The target is a protein from Actinomycetes annotated as "Calcium binding", or possibly one domain of it.

Target sequence: MTSLSDAELDALVEQAIVDAYDEREQHAAFHALLEEHLIMPFQTSVLGVQVTVTKIDTSPGGEIVGICTRGKHRQAIGILSLPLPTPRPVGAEWIDAYRHWAC

Starting nanobody, numbered sequentially: QVQLQESGGGLVQPGGSLRLSCAASGFSDSNPVLSWVRQAPGEGREWVSSILVVIGKLYYADSVKGRFTIARDNVKNTLYLLMDSLKSDDTAVYYCARLRRPGGEFRFSWGQGTQVTVSS

Predicted starting complex, target first:
Amino acid sequence: MTSLSDAELDALVEQAIVDAYDEREQHAAFHALLEEHLIMPFQTSVLGVQVTVTKIDTSPGGEIVGICTRGKHRQAIGILSLPLPTPRPVGAEWIDAYRHWAC
Amino acid sequence: QVQLQESGGGLVQPGGSLRLSCAASGFSDSNPVLSWVRQAPGEGREWVSSILVVIGKLYYADSVKGRFTIARDNVKNTLYLLMDSLKSDDTAVYYCARLRRPGGEFRFSWGQGTQVTVSS
């Protein structure tokens, strides 16, 4: 029930960006970390429609996105905008850390 | 302004022990996170351990779990890293570090570092 505190989120951000010098490198570090630690596939509901999130990718604008599928349809949704299921996928705390870093 | 100053490094043989210290002053955060980070020659920086000072929660990198202990003396505002069972892979400059967000961007504050060398 209890969400991570600001201090807990700071600790996760620190782990993610320790080897990154600037914002661009820090963002790339979160992309790599999410690819490594967010366990996929997982299912979630977007506007009442169940979709499967199959992988992490980067949009043309540099945003980290989840690749969502339903049948033969694919759509990229910003990982920070993606509703998460209950229970949350393994590694979801890294989405929380990414949100904390980005906000 | 945070001031971070590391000490306690040295040359030890494999299997040896060291205690690193970090004098940390000038911070006033209500919920500070203090950390140890290391950088081996020719490598990137590797996070080692963190302590959430207020709640006492401890984090360790998998590579050091069971061998290293992070601790803090609240009276002296001193952060420690107790290192046991040292391996050659632990050779690095060790930094006491703190993450801050001045102006909305995350930024590390680092000390000058202390050298730890593990070799026969």
């Amino acid at each position: 029930m209890t969400s991570l505190s600001d201090a807990e989120l700071d600790a996760l951000v620190e782990q993610a960006i320790v080897d990154a010098y600037d914002e661009r490198e820090q963002h790339a570090a979160f992309h790599a970390l999410l690819e490594e630690h967010l366990i996929m596939p997982f299912q979630t509901s977007v506007l009442g429609v169940q979709v499967t999130v199959t992988k992490i990718d980067t949009s043309p604008g540099g945003e980290i996105v989840g690749i969502c599928t339903r049948g033969k349809h694919r759509q990229a949704i910003g990982i920070l905008s993606l509703p998460l299921p209950t229970p949350r996928p393994v590694g979801a705390e890294w989405i929380d850390a990414y949100r904390h870093w980005a906000c | 302004q945070v001031q971070l100053q590391e000490s306690g490094g040295g040359l030890v043989q494999p299997g040896g022990s060291l205690r690193l210290s970090c004098a940390a002053s000038g911070f006033s955060d209500s919920n500070p996170v203090l950390s140890w980070v290391r950088q081996a020659p020719g490598e990137g920086r590797e996070w080692v351990s963190s302590i959430l000072v207020v709640i006492g929660k401890l984090y360790y990198a998998d590579s050091v779990k069971g061998r290293f202990t992070i601790a803090r003396d609240n009276v002296k505002n001193t952060l420690y890293l107790l290192m046991d069972s040292l391996k050659s892979d632990d050779t690095a400059v060790y930094y006491c570090a703190r993450l801050r967000r001045p102006g909305g961007e995350f930024r590390f504050s680092w000390g000058q570092g202390t050298q730890v060398t593990v070799s026969s």

Every structure and effect we will see comes from computation, and none from experiment.

Our first mutant is L99F, in the binder's CDR3, where the leucine rests against the target's V13 and E14. This substitution is predicted to boost binding, so the mutant becomes the incumbent, the design we build on and compare against. Phenylalanine keeps both neighbors and also reaches target D10 and I17, while a few contacts shift elsewhere. Its broader ring probably covers more of this helix face.

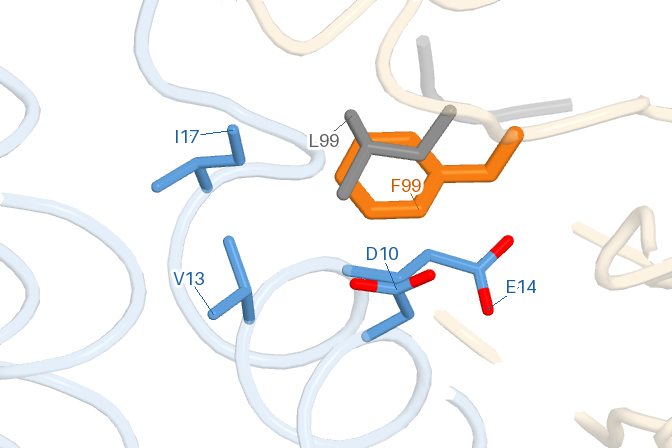
L99F beside target D10, V13, E14 and I17, with the old side chain gray, the new one orange and target residues blue. Throughout, dashed lines are the polar contacts of just the one model drawn; the text goes by what most predictions agree on, which may be fewer bonds.

Next come I55R, F99L and R101M together. The binder's I55, in CDR2, only grazes target E8, F99 covers the helix, and R101, in CDR3, hydrogen-bonds to the backbone of target H100. The calculation strongly disfavors this mutant and finds no reliable way to seat it. Undoing our earlier gain likely contributes, and methionine's side chain cannot donate arginine's hydrogen bond.

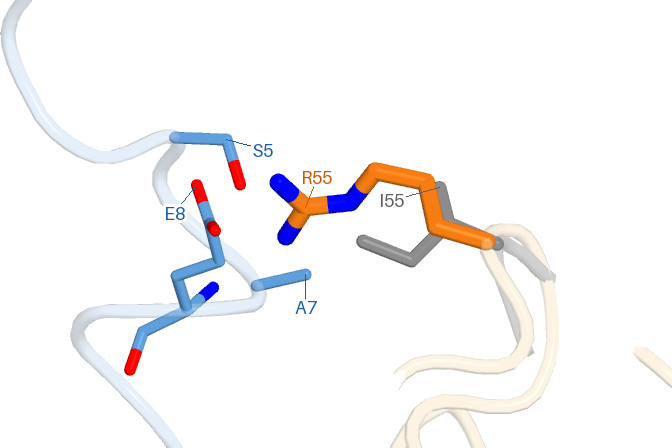
I55R laid onto the earlier design's pose, near target S5, A7 and E8.

Now take P32I in CDR1, with L52Q and L58I in CDR2. Of the old residues, only L52 consistently touches the target, at A7 and E8. The combination is favored, and all three substitutions enter the incumbent. Q52 stays against A7 and adds a hydrogen bond to its backbone, and the binder's I55 now reaches A7 too. That bond is a plausible cause, though this mutant alone cannot establish it.

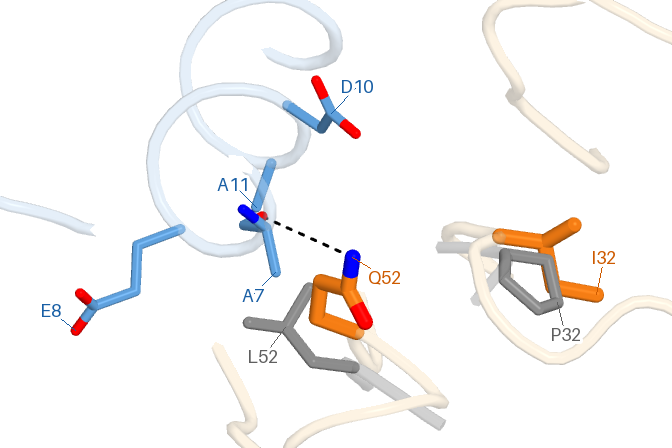
L52Q and P32I, with target A7, E8, D10 and A11.

What about V33E, F99D and R101K? V33, in CDR1, sits against target D10 and A11, F99 against V13, E14 and I17, and R101 bonds to the H100 backbone. Predicted binding is greatly diminished, with no credible complex. Two new carboxylates would face an already acidic helix, so repulsion and the loss of the ring are reasonable suspects.

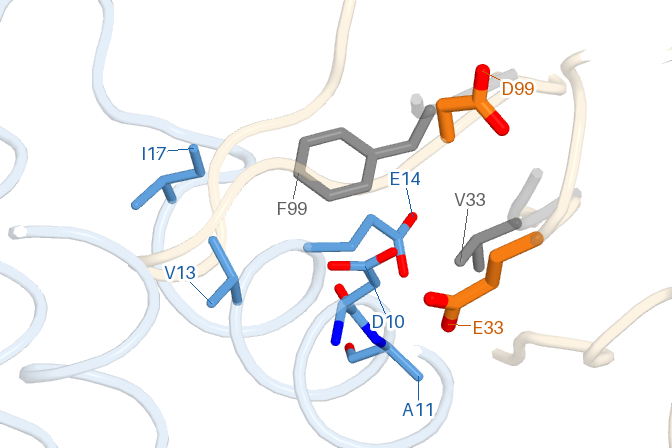
V33E and F99D overlaid on the earlier pose, with target D10, A11, V13, E14 and I17.

Another mutant combines V54Y, Y59D and F108Y. In CDR2, V54 brushes target A7 and Y59 lies on A11, while F108 in CDR3 covers target E14, I17 and V18. This one is heavily disfavored, and its placement is uncertain. Perhaps it puts polar groups where the target offers nonpolar surface, but we cannot separate the three effects.

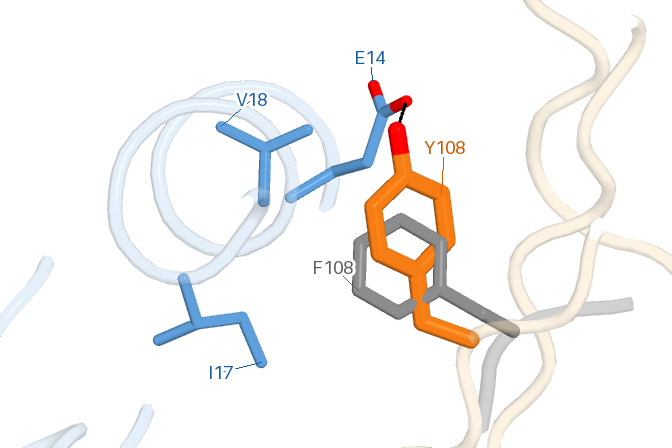
F108Y beside target E14, I17 and V18.

Within CDR2, consider S50H, I55E and K57Y. S50 hydrogen-bonds to target E14, I55 touches A7 and E8, and K57 forms a salt bridge with E8. These substitutions are predicted to diminish binding sharply, leaving no dependable arrangement. Removing a positive charge near E8 while adding a negative one looks costly, and histidine may be too large for serine's place.

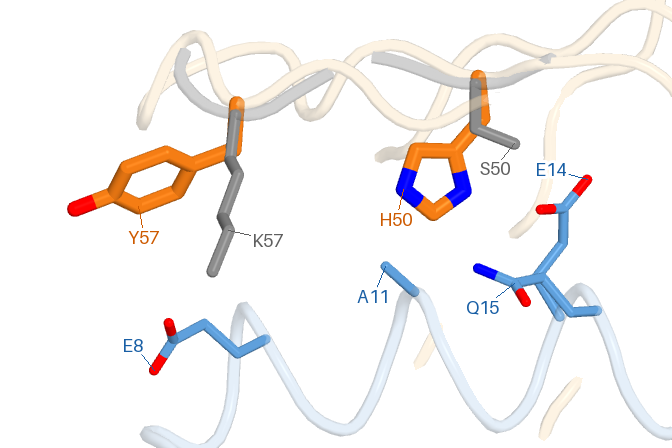
S50H and K57Y placed on the earlier pose, near target E8, A11, E14 and Q15.

Here is a single substitution, F106Y, at a CDR3 ring that contacts the target's D10, V13 and W101. Predicted binding is essentially unchanged, so we keep the incumbent. Yet tyrosine adds hydrogen bonds to target D10 and H100, and reaches I17. Those bonds may merely repay the cost of taking polar groups out of water.

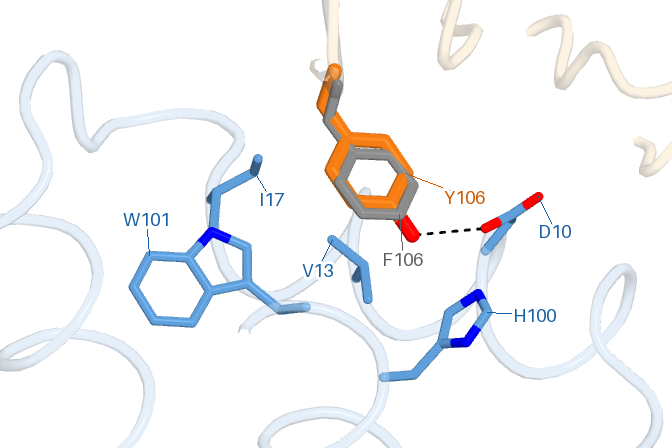
F106Y among target D10, V13, I17, H100 and W101.

F106Y now appears with Q52L and I58K. Q52 holds the backbone of target A7, I58 has no regular partner, and F106 sits as before. The calculation comes out strongly against this mutant. Y106 makes its hydrogen bonds again, but L52 can only lean on A7 and E8, and the binder's I55 loses A7. Since tyrosine alone is neutral, the penalty probably involves one or both of its companions.

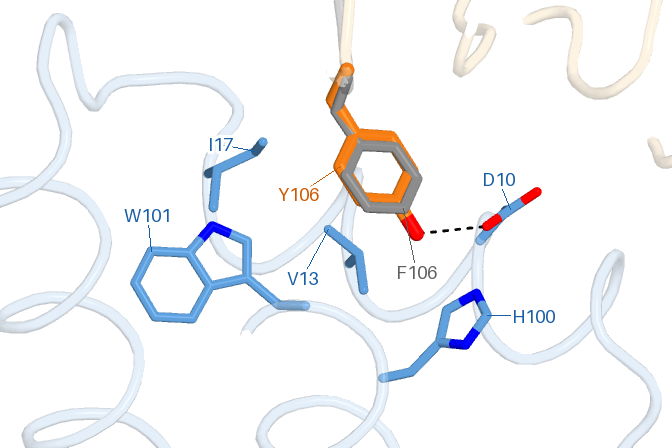
F106Y in this triple mutant, with target D10, V13, I17, H100 and W101.

Suppose F106Y comes instead with S50I and F99Y, altering the serine bonded to target E14 and the ring over V13, E14 and I17. Binding is predicted to fall steeply, and no trustworthy complex emerges. Isoleucine cannot replace serine's hydrogen bond, and a hydroxyl at position 99 may sit poorly against the nonpolar patch.

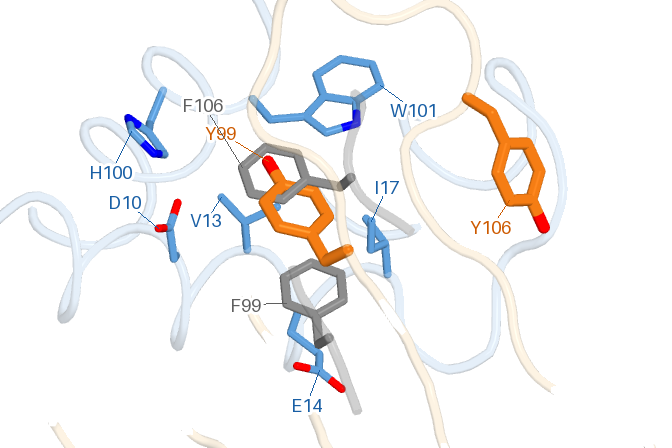
F99Y and F106Y, with target D10, V13, E14, I17, H100 and W101.

We turn to S30D, V33F and I55T. S30, in CDR1, makes no lasting contact, V33 touches target D10 and A11, and I55 touches A7 and E8. The calculation is about indifferent, and the incumbent stays. F33 extends to target E14 and some packing appears elsewhere, while T55 lets go of the target. Gains and losses may simply cancel.

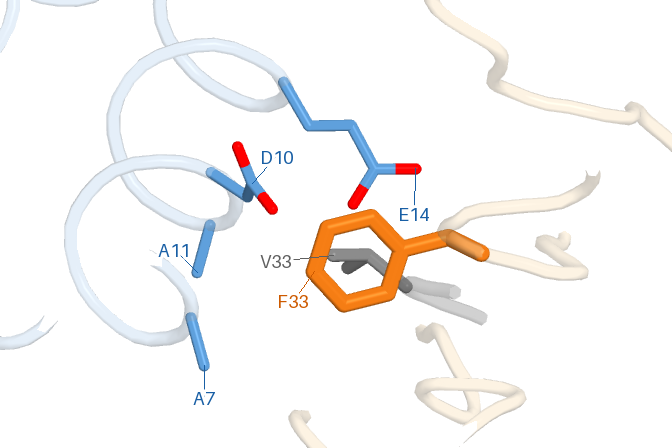
V33F next to target A7, D10, A11 and E14.

E105R reverses the charge of a CDR3 residue with no persistent target partner. It is predicted to diminish binding. The arginine finds no partner either, and although the binder's R45 picks up target Y21, the contacts do not explain the decline.

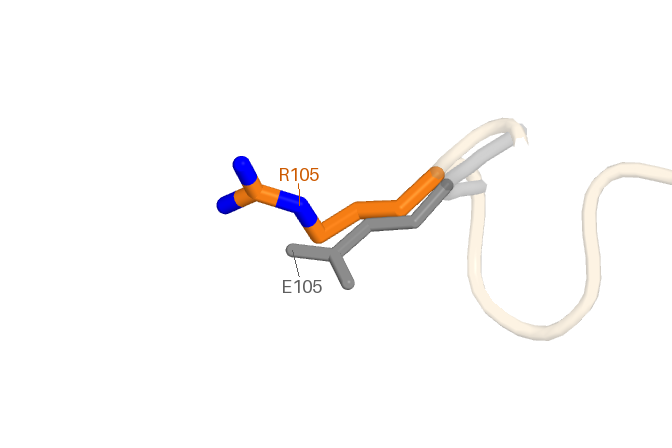
E105R, with no target residue close enough to draw.

With K57S, we change only the lysine paired with target E8. The mutant is strongly disfavored. Serine makes no stable contact, and the other contacts stay as they are, which suggests that this salt bridge matters a great deal.

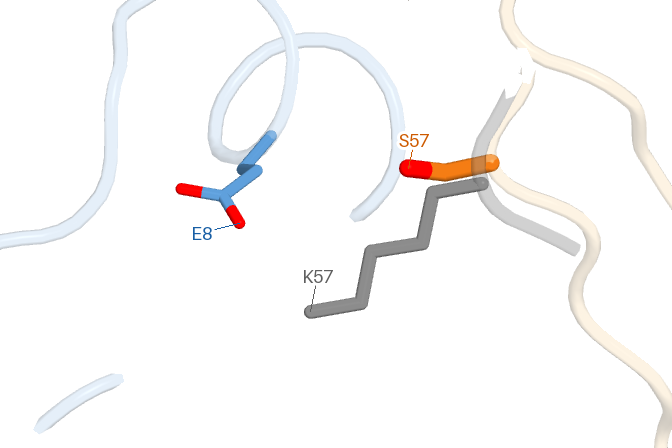
K57S and target E8.

Now for S35G, F99W and R101S. S35, in CDR1, hydrogen-bonds to target E14, F99 covers V13, E14 and I17, and R101 reaches the H100 backbone. We get a large drop in predicted binding and no convincing placement. Glycine has no hydroxyl, serine is probably too short to stand in for arginine, and tryptophan may overfill its site.

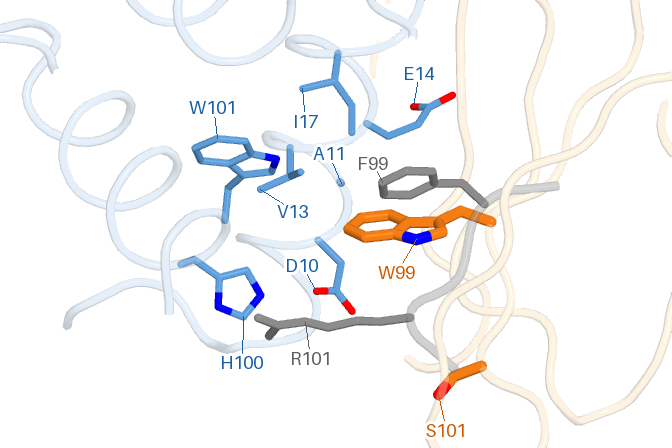
F99W and R101S set on the earlier pose, with target residues including V13, E14, I17 and H100.

Then we have Q52F, V54W and F106V. Q52 bonds to target A7, V54 skims that residue, and F106 meets target D10, V13 and W101. The calculation disfavors the set by a wide margin and leaves its position unresolved. Two large rings might crowd A7, while valine would likely leave a gap beside W101.

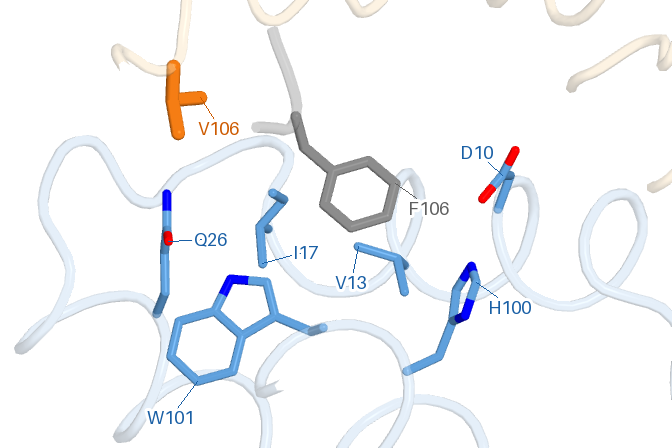
F106V superimposed on the earlier pose, with target D10, V13, I17, Q26, H100 and W101.

Consider G56D in CDR2 and P102D in CDR3, together with F106Y. Neither G56 nor P102 steadily touches the target, while F106 lies against its D10, V13 and W101. This mutant is predicted to boost binding and becomes the incumbent. Y106 hydrogen-bonds to target D10 and H100, but neither aspartate finds a partner. Because F106Y alone is neutral, the aspartates seem to matter, on their own or with the tyrosine. The contacts do not show how.

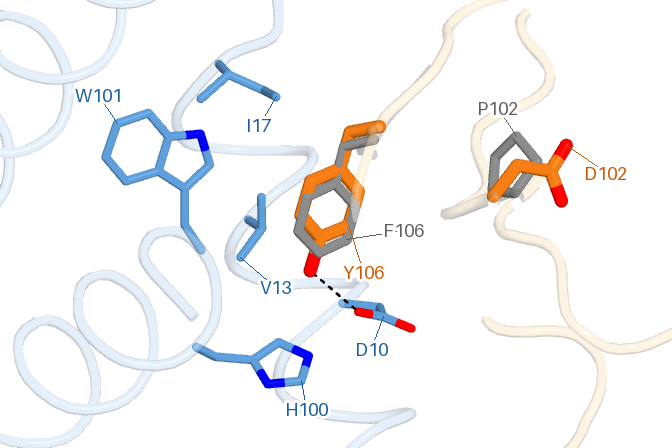
F106Y and P102D, with target D10, V13, I17, H100 and W101.

On that background come S35N, S50Y and Y59Q. Both serines hydrogen-bond to target E14, and Y59 rests on A11. The mutant is severely disfavored, with no well-defined complex. There may be room only for small donors around E14, though losing the ring at position 59 could also contribute.

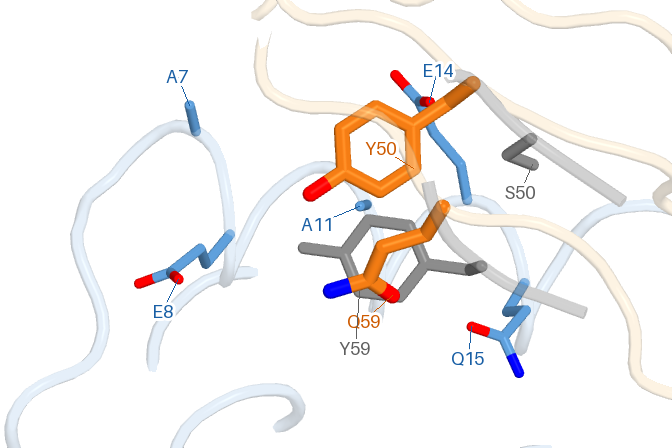
Y59Q and S50Y near target A7, E8, A11, E14 and Q15.

I55K, Y59H and F108L alter three packing residues: I55 on target A7 and E8, Y59 on A11, and F108 on E14, I17 and V18. Computed binding is much diminished, and the binder cannot be placed with confidence. The smaller side chains at 59 and 108 plausibly cover less of the target.

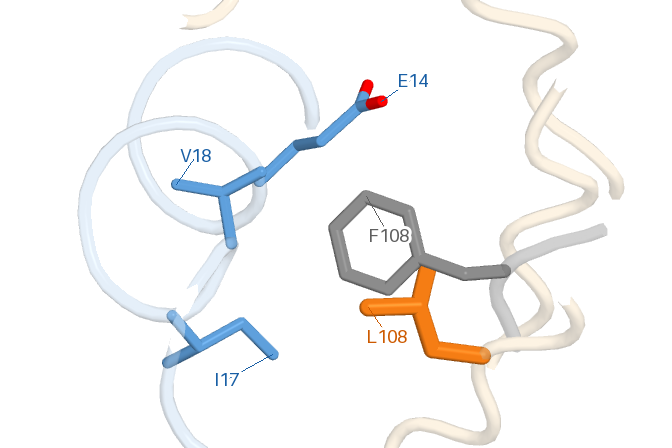
F108L against target E14, I17 and V18.

Q52L by itself restores the original leucine where glutamine bonds to the backbone of target A7. The calculation disfavors it. Leucine touches target A7, E8 and A11 but cannot make that bond, and the binder's I55, Y106 and W110 each lose some packing. This isolates a benefit of glutamine, whose bond may help align the wider interface.

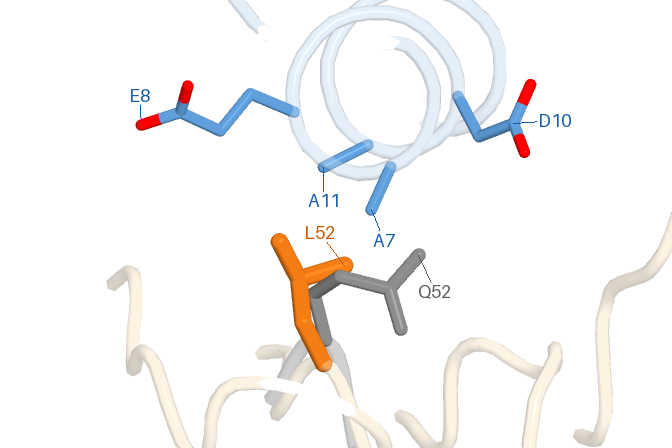
Q52L beside target A7, E8, D10 and A11.

Take N31T, I55S and R101L. N31, in CDR1, just reaches target D10, I55 lies on A7 and E8, and R101 bonds to the backbone of target H100 and C103. Binding is predicted to diminish greatly, with no reliable structure to inspect. Leucine's side chain cannot supply those bonds, which is a likely cost, although R101 is never changed alone.

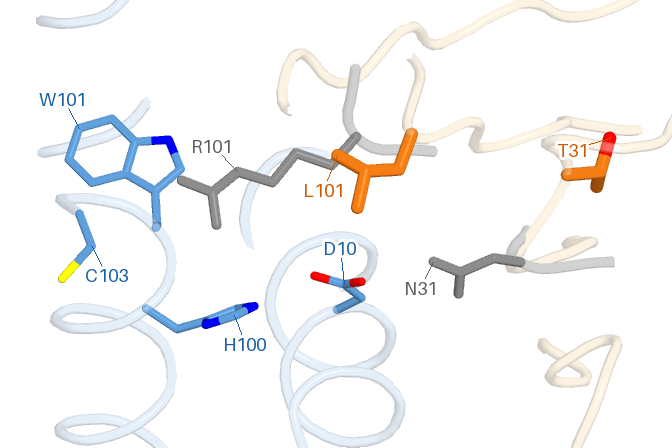
R101L and N31T laid onto the earlier pose, with target D10, H100, W101 and C103.

That leaves the incumbent carrying P32I, L52Q, G56D, L58I, L99F, P102D and F106Y as our best design, strongly favored by the calculation over the start.

Its sequence is: QVQLQESGGGLVQPGGSLRLSCAASGFSDSNIVLSWVRQAPGEGREWVSSIQVVIDKIYYADSVKGRFTIARDNVKNTLYLLMDSLKSDDTAVYYCARFRRDGGEYRFSWGQGTQVTVSS

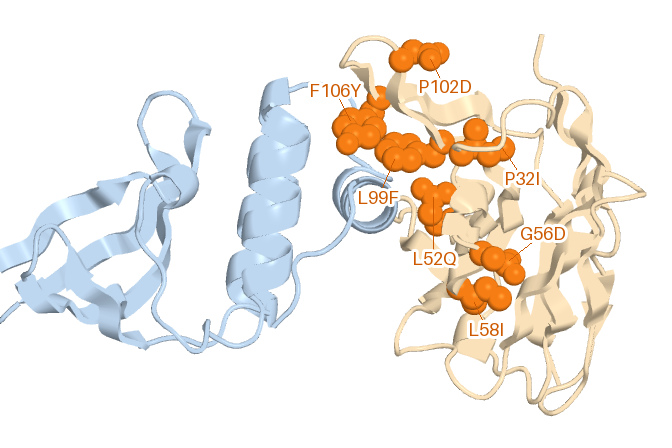
The whole final complex, with the target pale blue, the binder pale orange and side chains that differ from the start as orange spheres.

So what does this target want? The predictions favor aromatic cover for its V13, I17 and V18, supplied by the binder's F99, Y106 and F108. Phenylalanine is preferred to leucine at 99, while phenylalanine and tyrosine fare alike at 106 when compared directly. The binder's I55 and Y59 pack earlier along the helix, and its framework residues V37, R45, W47 and W110 meet the target's Q15, V18 and D19.

Around that packing, the predictions favor well-placed polar partners. The clearest cases are the binder's K57, paired with target E8, and its Q52, bonded to the backbone of target A7. Small donors at binder positions 35 and 50 for target E14, and arginine at 101 for the target's C-terminal backbone, also appear preferred, though that evidence comes only from combined substitutions.

The calculations argue against giving up the salt bridge or the glutamine and, less directly, against shrinking the rings, crowding target E14, or pointing acidic side chains at the acidic helix. Nor is positive charge favored everywhere: in these models it helps at binder position 57, where it has a partner, and hurts at 105, where it has none.